# An antibody Fv against the strands and loops of an HMA domain

The binder, an antibody Fv, covered a patch of strands and adjoining loops on an HMA domain-containing protein from Pseudomonadota, reaching a helix at one edge. All structures and effects on binding described here were computed predictions, not measurements.

Target sequence: MPVFRVDDMTCGHCVSTITKALQATDKDAKVTVDLAQHLVMVEPTEASAQELNDAITEAGYTPVPLQAASVVAEPVQQRGCCGCR

Starting Fv: VH: DVQLQESGPSLVKPSQTLSLTCSVTGDSITSDAWSWIRKFPGNRLEYMGFVDQEGNTNYNPSLKSRISITRDTSKNQYYLDLNSVTTEDTATYYCANNRFEYWGQGTLVTVSA VL: DIVLTQSPATLSVTPGNSVSLSCRASQSVAVLLHWYQQKSHESPRLLIKYGNELVSGIPSRFSGSGSGTDFTLSINSVETEDFGMYFCQQIFGRPLTFGGGTKLEIK

The two are predicted to dock like this:
């Protein structure tokens, strides 16, 4: 089960954006997001861990895979809070 | 950097509400999630719950509806209220961020008649 | 609740020797497991995050391994300051839970 740490996921809007990006990549995947732990856990049906990592990156976040995803993520400019209240 | 300090009474009578304060310095409490943990006599640790970056809470079901965790962002403090305490609630209470990097020193609360 | 079983309950060791402490989960927690040291009259100190990530400032003689249900904390060449309680904690499921601890003591 791919698990990602996403330290720049800081609000409920970030959670929604990441969830939608992952479901767009693997529509039947079970996505569990923990804002308090900054964790994204995915049970994929089709997508690879790399494809899921890329989806989070393309959504504007900096994922760190915590399992055997052997991909080095490109540095992403910090965008700050995504408009949370 | 970030420092946490618990404060509150060291002795509480059965059936009363246990109320603790955690004072946070070195960071805004809106930038993280904050938790309460307790350690019973005999070295058993229990995670009690948290308040997140948006003020939402999650509680250990073992505490049922007795627990409340709140915060005051203007004072940079968050709070534990535990209702209807018994002697089984005697423990050392810790505040910590919810990634457990920073802990308070802990405060012993004894519940006794 | 996810139960974490730590073994042994007590481990006696002569300084300079190496030890391994076990934490077994009642179900898979992926790599979402932390290790703590707690000495008398102190708060817990985070040693290892996410199964194997050494926390900044923790000596390199500490290491973590495992995933799923079986996790190990290893201490190479135990030093006198290492004696105390060690706890594992899972952060996969709610409520978050701790293991019962292993006491590391001087032989």
């Amino acid at each position: 089960m791919p698990v990602f740490r996403v330290d720049d996921m800081t609000c409920g809007h970030c959670v929604s954006t990441i969830t939608k990006a992952l479901q767009a990549t693997d529509k039947d995947a079970k996505v569990t997001v923990d804002l308090a732990q900054h964790l994204v856990m995915v049970e994929p049906t089709e997508a690879s861990a790399q494809e899921l990592n890329d989806a989070i990156t393309e959504a504007g976040y900096t994922p760190v895979p915590l399992q055997a995803a052997s991909v080095v993520a490109e540095p992403v400019q910090q965008r700050g809070c995504c408009g949370c209240r | 950097d970030v420092q946490l300090q618990e404060s509150g009474p060291s002795l509480v009578k059965p059936s009363q509400t246990l109320s603790l304060t955690c004072s946070v310095t070195g960071d805004s409490i809106t930038s993280d999630a904050w938790s309460w943990i307790r350690k019973f006599p005999g070295n058993r640790l229990e995670y009690m719950g948290f308040v997140d970056q948006e003020g939402n809470t999650n509680y250990n079901p073992s505490l049922k509806s007795r627990i409340s965790i709140t915060r005051d962002t203007s004072k940079n403090q968050y709070y534990l209220d535990l209702n209807s305490v018994t002697t089984e609630d005697t423990a050392t209470y810790y505040c910590a961020n919810n990634r457990f990097e920073y802990w308070g020193q802990g405060t012993l609360v004894t519940v006794s008649a | 609740d996810i139960v974490l079983t730590q073994s042994p309950a007590t481990l006696s060791v002569t300084p300079g020797n190496s030890v391994s402490l076990s934490c077994r989960a009642s179900q898979s927690v992926a790599v979402l497991l932390h290790w703590y040291q707690q000495k008398s009259h102190e708060s817990p100190r985070l040693l290892i995050k996410y199964g194997n990530e050494l926390v900044s400032g923790i000596p390199s003689r500490f290491s973590g391994s495992g995933s799923g249900t079986d996790f190990t904390l290893s201490i190479n060449s135990v030093e006198t300051e290492d004696f105390g309680m060690y706890f594992c904690q899972q952060i996969f499921g709610r409520p978050l839970t701790f293991g019962g601890g292993t006491k590391l003591e001087i032989k």

Numbering runs sequentially along each chain, not by an antibody scheme. Binder residues are labelled heavy or light; unlabelled residues are the target's.

At the start, the heavy chain lay against L35 through H38 and reached D7, C11 and G12. The light chain covered a hydrophobic patch of M1, V3, L39, M41 and L66, with salt bridges from light E53 to R5 and light R94 to D34. Both chains met Q37. Each variant was built on and compared with the working design, the best up to that point.

## The heavy chain contacts and the patch around V3

The heavy E54D + light V55A variant was predicted to bind about as well as the starting Fv, and was not kept. Although shorter by a methylene, aspartate preserved glutamate's contact with C11 and its hydrogen bond to the G12 backbone. Light 55 had no consistent contact as either residue.

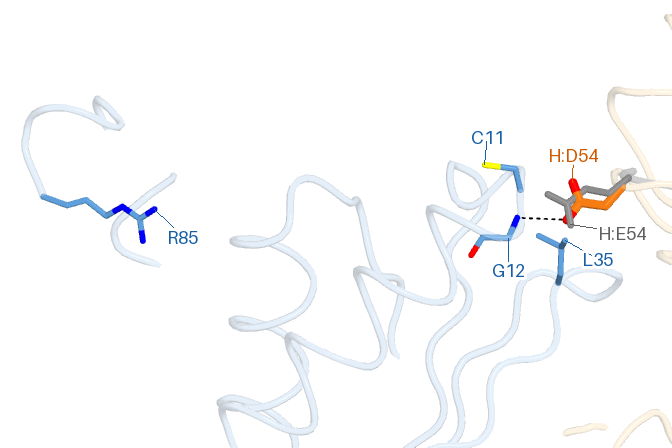
Heavy E54D near C11 and G12, with the old side chain gray, the new one orange and target residues blue. Each close-up shows one of several predicted models, with close polar atoms joined by dashes; the text goes by what most predictions agree on, which may be fewer bonds.

My read on heavy A33N + light A30K was a large predicted loss in affinity. Heavy A33 had rested against A36; asparagine instead hydrogen-bonded to that residue's backbone, while heavy Q53 lost its bond to the L35 backbone. Light K30 only grazed M1, and light K49 came close to the similarly charged R5. Crowding and repulsion may both have contributed.

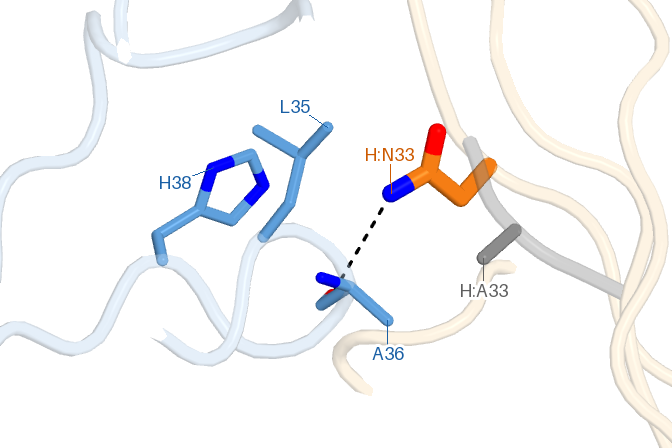
Heavy A33N beside L35, A36 and H38.

Heavy F50L + light A30I yielded a tighter predicted binder and became the working design. Light A30 had only brushed M1 and V3, whereas isoleucine packed against both and reached Q67, as suits a larger aliphatic group on a mostly apolar surface. Heavy 50 stayed on A36, and heavy R99 exchanged its D7 salt bridge for contact with Q37. Neither substitution was tested alone.

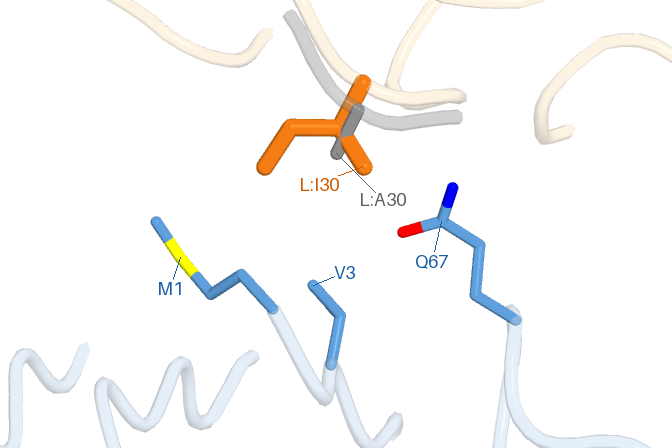
Light A30I with M1, V3 and Q67.

## The strand face and Q37

With light L32Y + Y50K + I91N, binding was expected to be severely compromised. The original residues had covered V3, L39, R5, L66 and Q37. The variant could not be placed reliably on the target, so there were no new contacts to interpret. Extra bulk over the strands and a lysine near R5 were plausible liabilities, but only guesses.

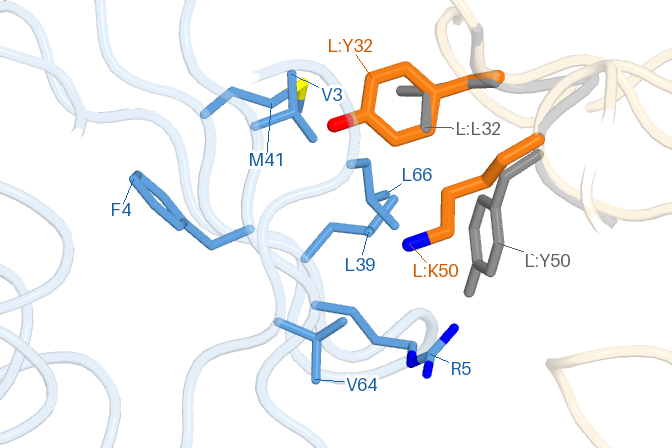
Light L32Y and Y50K, overlaid on the earlier design's pose, near V3, R5, L39 and L66.

Introducing heavy R99S + light Y50W sharply decreased predicted affinity. Serine gave up arginine's packing against Q37 and H38. Tryptophan retained tyrosine's contacts with R5 and L66 and added L39, while heavy N98 gained hydrogen bonds to H38 and the A36 backbone. These additions apparently could not offset the lost packing, or the larger ring carried its own cost.

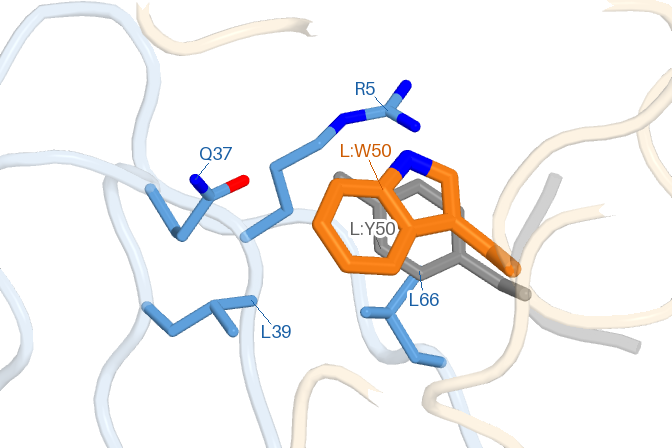
Light Y50W among R5, Q37, L39 and L66.

The light L32W + I91R variant was modelled as a far worse binder. Leucine had fitted against V3 and L39, and isoleucine against Q37, but their replacements left the binding orientation uncertain. I suspected that this central region could not accommodate an indole and a long charged side chain together.

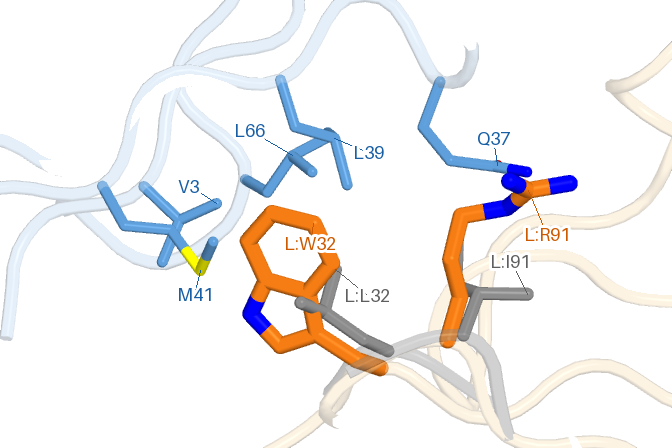
Light L32W and I91R, superimposed on the earlier design's pose, near V3, Q37, L39 and M41.

For heavy R99L + light Y50W, the prediction was a loss in affinity. Leucine kept the contact with Q37 but not H38, tryptophan lay against R5 and L66 as tyrosine had, and light I30 slipped off V3. Since the serine variant carried the same tryptophan, this milder loss favored leucine over serine at heavy 99, perhaps because it still reached Q37.

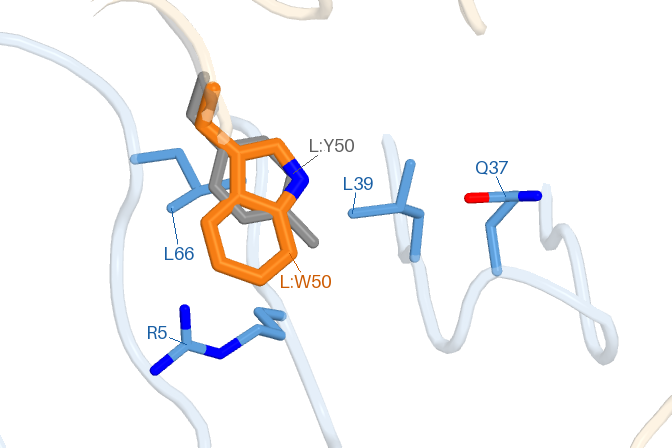
Light Y50W shown with R5, Q37, L39 and L66.

Light Y50I + E53Y gave a looser binder in the modelling. Isoleucine touched L39 and L66 but left R5, and light Y53 traded the R5 salt bridge for packing against V64, L66 and V72. Heavy E54 also lost C11, and light I30 lost Q67. The added hydrophobic contact seemed a poor exchange for the ring and carboxylate that had partnered R5.

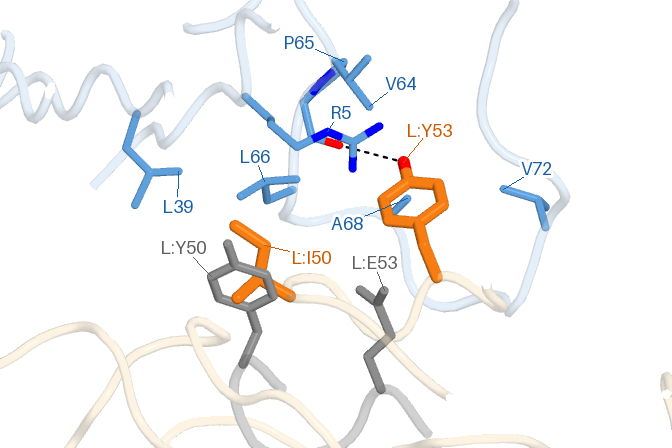
Light Y50I and E53Y near R5, L39, V64, L66 and V72.

With heavy N98Q + light I91W, predicted binding was greatly weakened. Heavy N98 had touched A36 and hydrogen-bonded through its backbone to Q37, which light I91 also contacted. No trustworthy complex emerged, so the idea that the larger side chains crowded this loop remained conjecture.

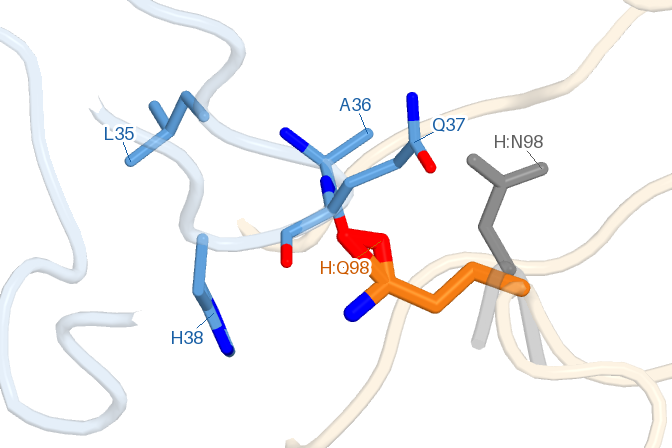
Heavy N98Q beside L35, A36, Q37 and H38.

## D34 and the edges of the site

Introducing heavy E54D + light R94Y increased computed affinity, and both substitutions entered the working design. Tyrosine replaced the salt bridge to D34 with a hydrogen bond and packing against the same residue. Heavy D54 held the G12 backbone but lost contact with C11. A phenol can partner a carboxylate at a lower desolvation cost than arginine, which might explain the gain, though its share was not isolated.

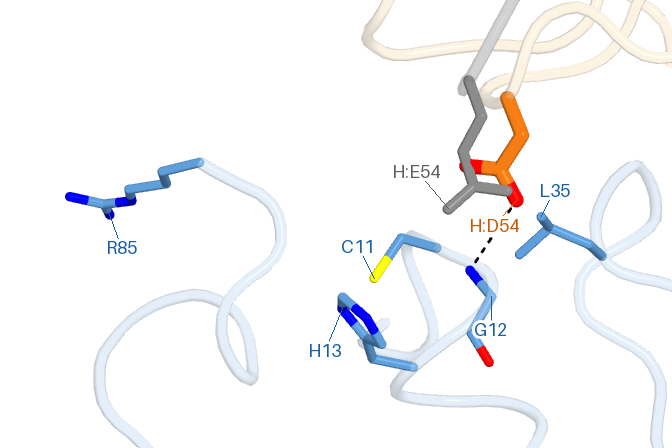
Heavy E54D with C11, G12, H13 and L35.

The heavy Q53L + light V31Y variant was predicted to bind far worse. Leucine, lacking an amide, lost the hydrogen bond to the L35 backbone and touched T10 instead. Light Y31 extended valine's L66 contact to V3 and Q67 and bonded to the L66 backbone, but light L32 lost V3 and light F92 lost M1. Heavy R99 regained D7 while losing a hydrogen bond to H38. Both the missing backbone anchor and the disturbed packing could have mattered.

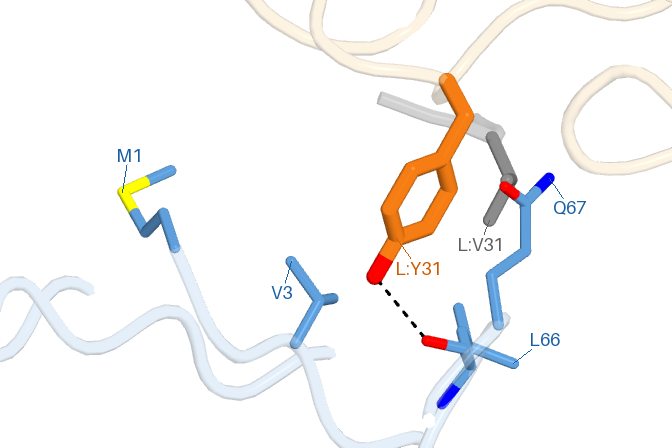
Light V31Y near M1, V3, L66 and Q67.

## Light CDR3 and its neighbours

I read light I91P + F92K as making no real difference to predicted affinity, and the working design stood. Proline maintained the contact with Q37, while lysine only skimmed M41 where phenylalanine had covered M1 and M41. Heavy N98 lost its backbone bond to Q37, heavy Q53 gained a bond to H38, and heavy R99 paired with D7 while approaching the positive R5. These changes may have cancelled out.

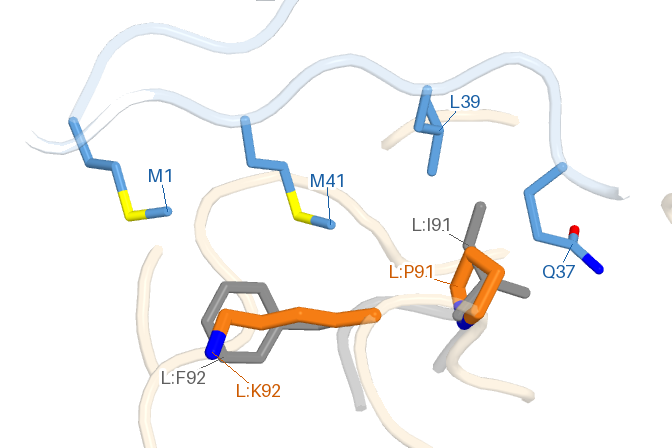
Light I91P and F92K with M1, Q37, L39 and M41.

Light Y50T + I91Y produced a weaker predicted binder. Threonine kept L66 but no longer reached R5. Light Y91 added L39 to the existing Q37 contact, while light L32 lost V3 and heavy N98 lost its backbone bond to Q37. Uncovering R5 and inserting a ring at the centre were both possible causes.

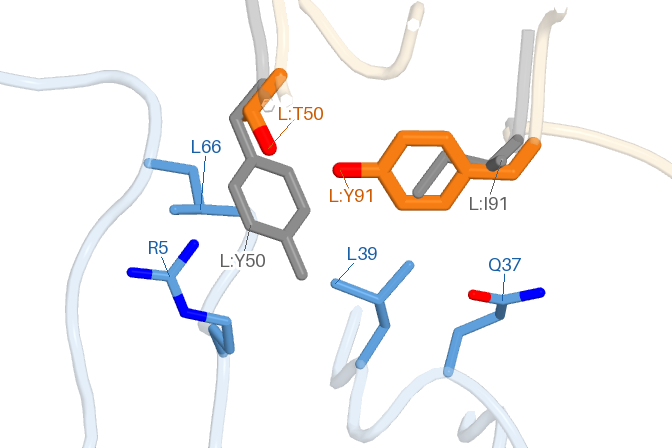
Light Y50T and I91Y among R5, Q37, L39 and L66.

With light E53Y + Y94F, binding was expected to suffer badly. Neither new ring made a lasting contact, so the R5 salt bridge and the hydrogen bond and packing at D34 disappeared, as did heavy R99's bond to H38. Phenylalanine lacks only tyrosine's hydroxyl, suggesting that this group had held the ring against D34.

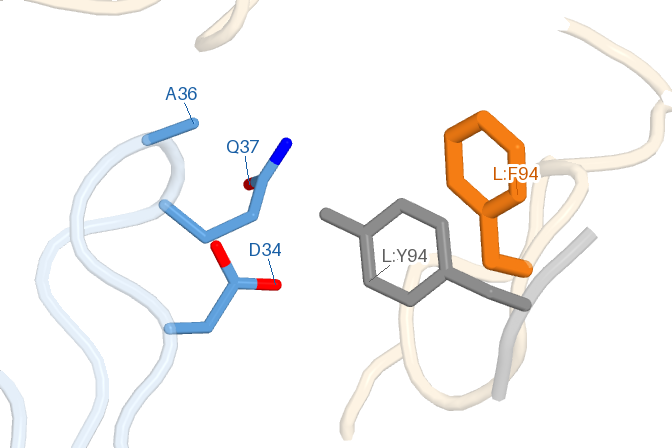
Light Y94F beside D34, A36 and Q37.

Introducing heavy L50F + light V55A + light G93D raised predicted affinity, and all three were kept. The restored heavy F50 lay against A36, as leucine had, and neither light position contacted the target consistently before or after. The backbone hydrogen bond to Q37 passed from heavy N98 to light I91. The contacts did not clearly explain the gain; an indirect effect on loop shape was possible.

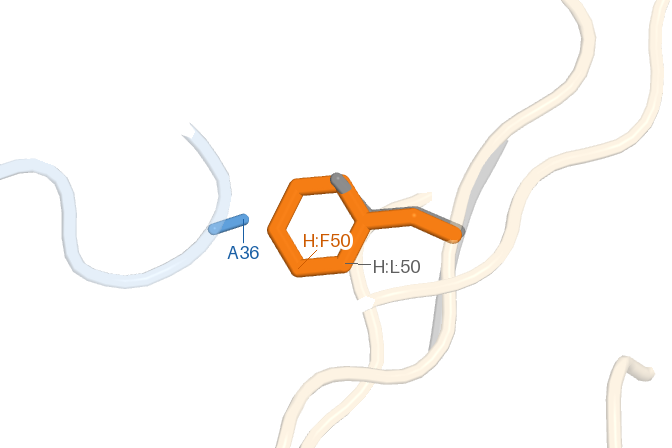
Heavy L50F next to A36.

## The whole interface

That variant was the best overall, with far better predicted binding than the start and a confidently modelled interface. Its net substitutions were heavy E54D and light A30I + V55A + G93D + R94Y.

Final Fv: VH: DVQLQESGPSLVKPSQTLSLTCSVTGDSITSDAWSWIRKFPGNRLEYMGFVDQDGNTNYNPSLKSRISITRDTSKNQYYLDLNSVTTEDTATYYCANNRFEYWGQGTLVTVSA VL: DIVLTQSPATLSVTPGNSVSLSCRASQSVIVLLHWYQQKSHESPRLLIKYGNELASGIPSRFSGSGSGTDFTLSINSVETEDFGMYFCQQIFDYPLTFGGGTKLEIK

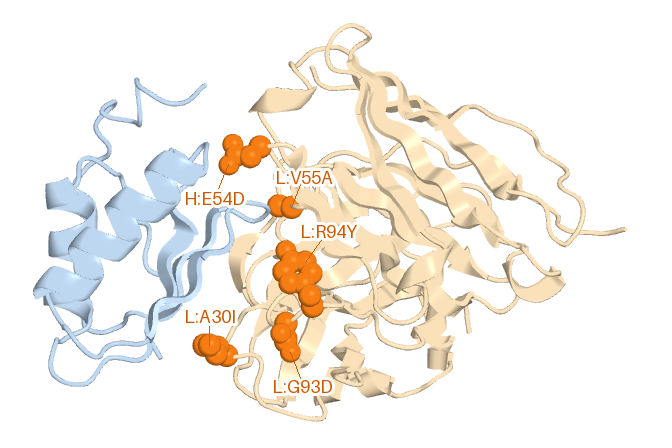
The final complex, with the target pale blue, the binder pale orange and side chains that differ from the start as orange spheres.

The predictions favored aliphatic side chains over the hydrophobic patch: light I30 on M1 and V3, light V31 on L66, and light L32 on V3 and L39. They preferred R5 partnered by light Y50's ring and light E53's carboxylate, and D34 by light Y94's phenol. On the heavy side, they favored small heavy A33 and hydrophobic heavy F50 against A36, a long side chain at heavy 99 along Q37 and H38, and an amide at heavy 53 and an acid at heavy 54 to engage the L35 and G12 backbones.

Because substitutions came in groups, the warnings were inferences: avoid shortening heavy R99, putting large aromatics at light 32, or trading polar anchors for extra hydrophobic contact. At light 91, variants with larger or polar residues all fared worse, and the predictions favored a compact, nonpolar isoleucine or proline against Q37.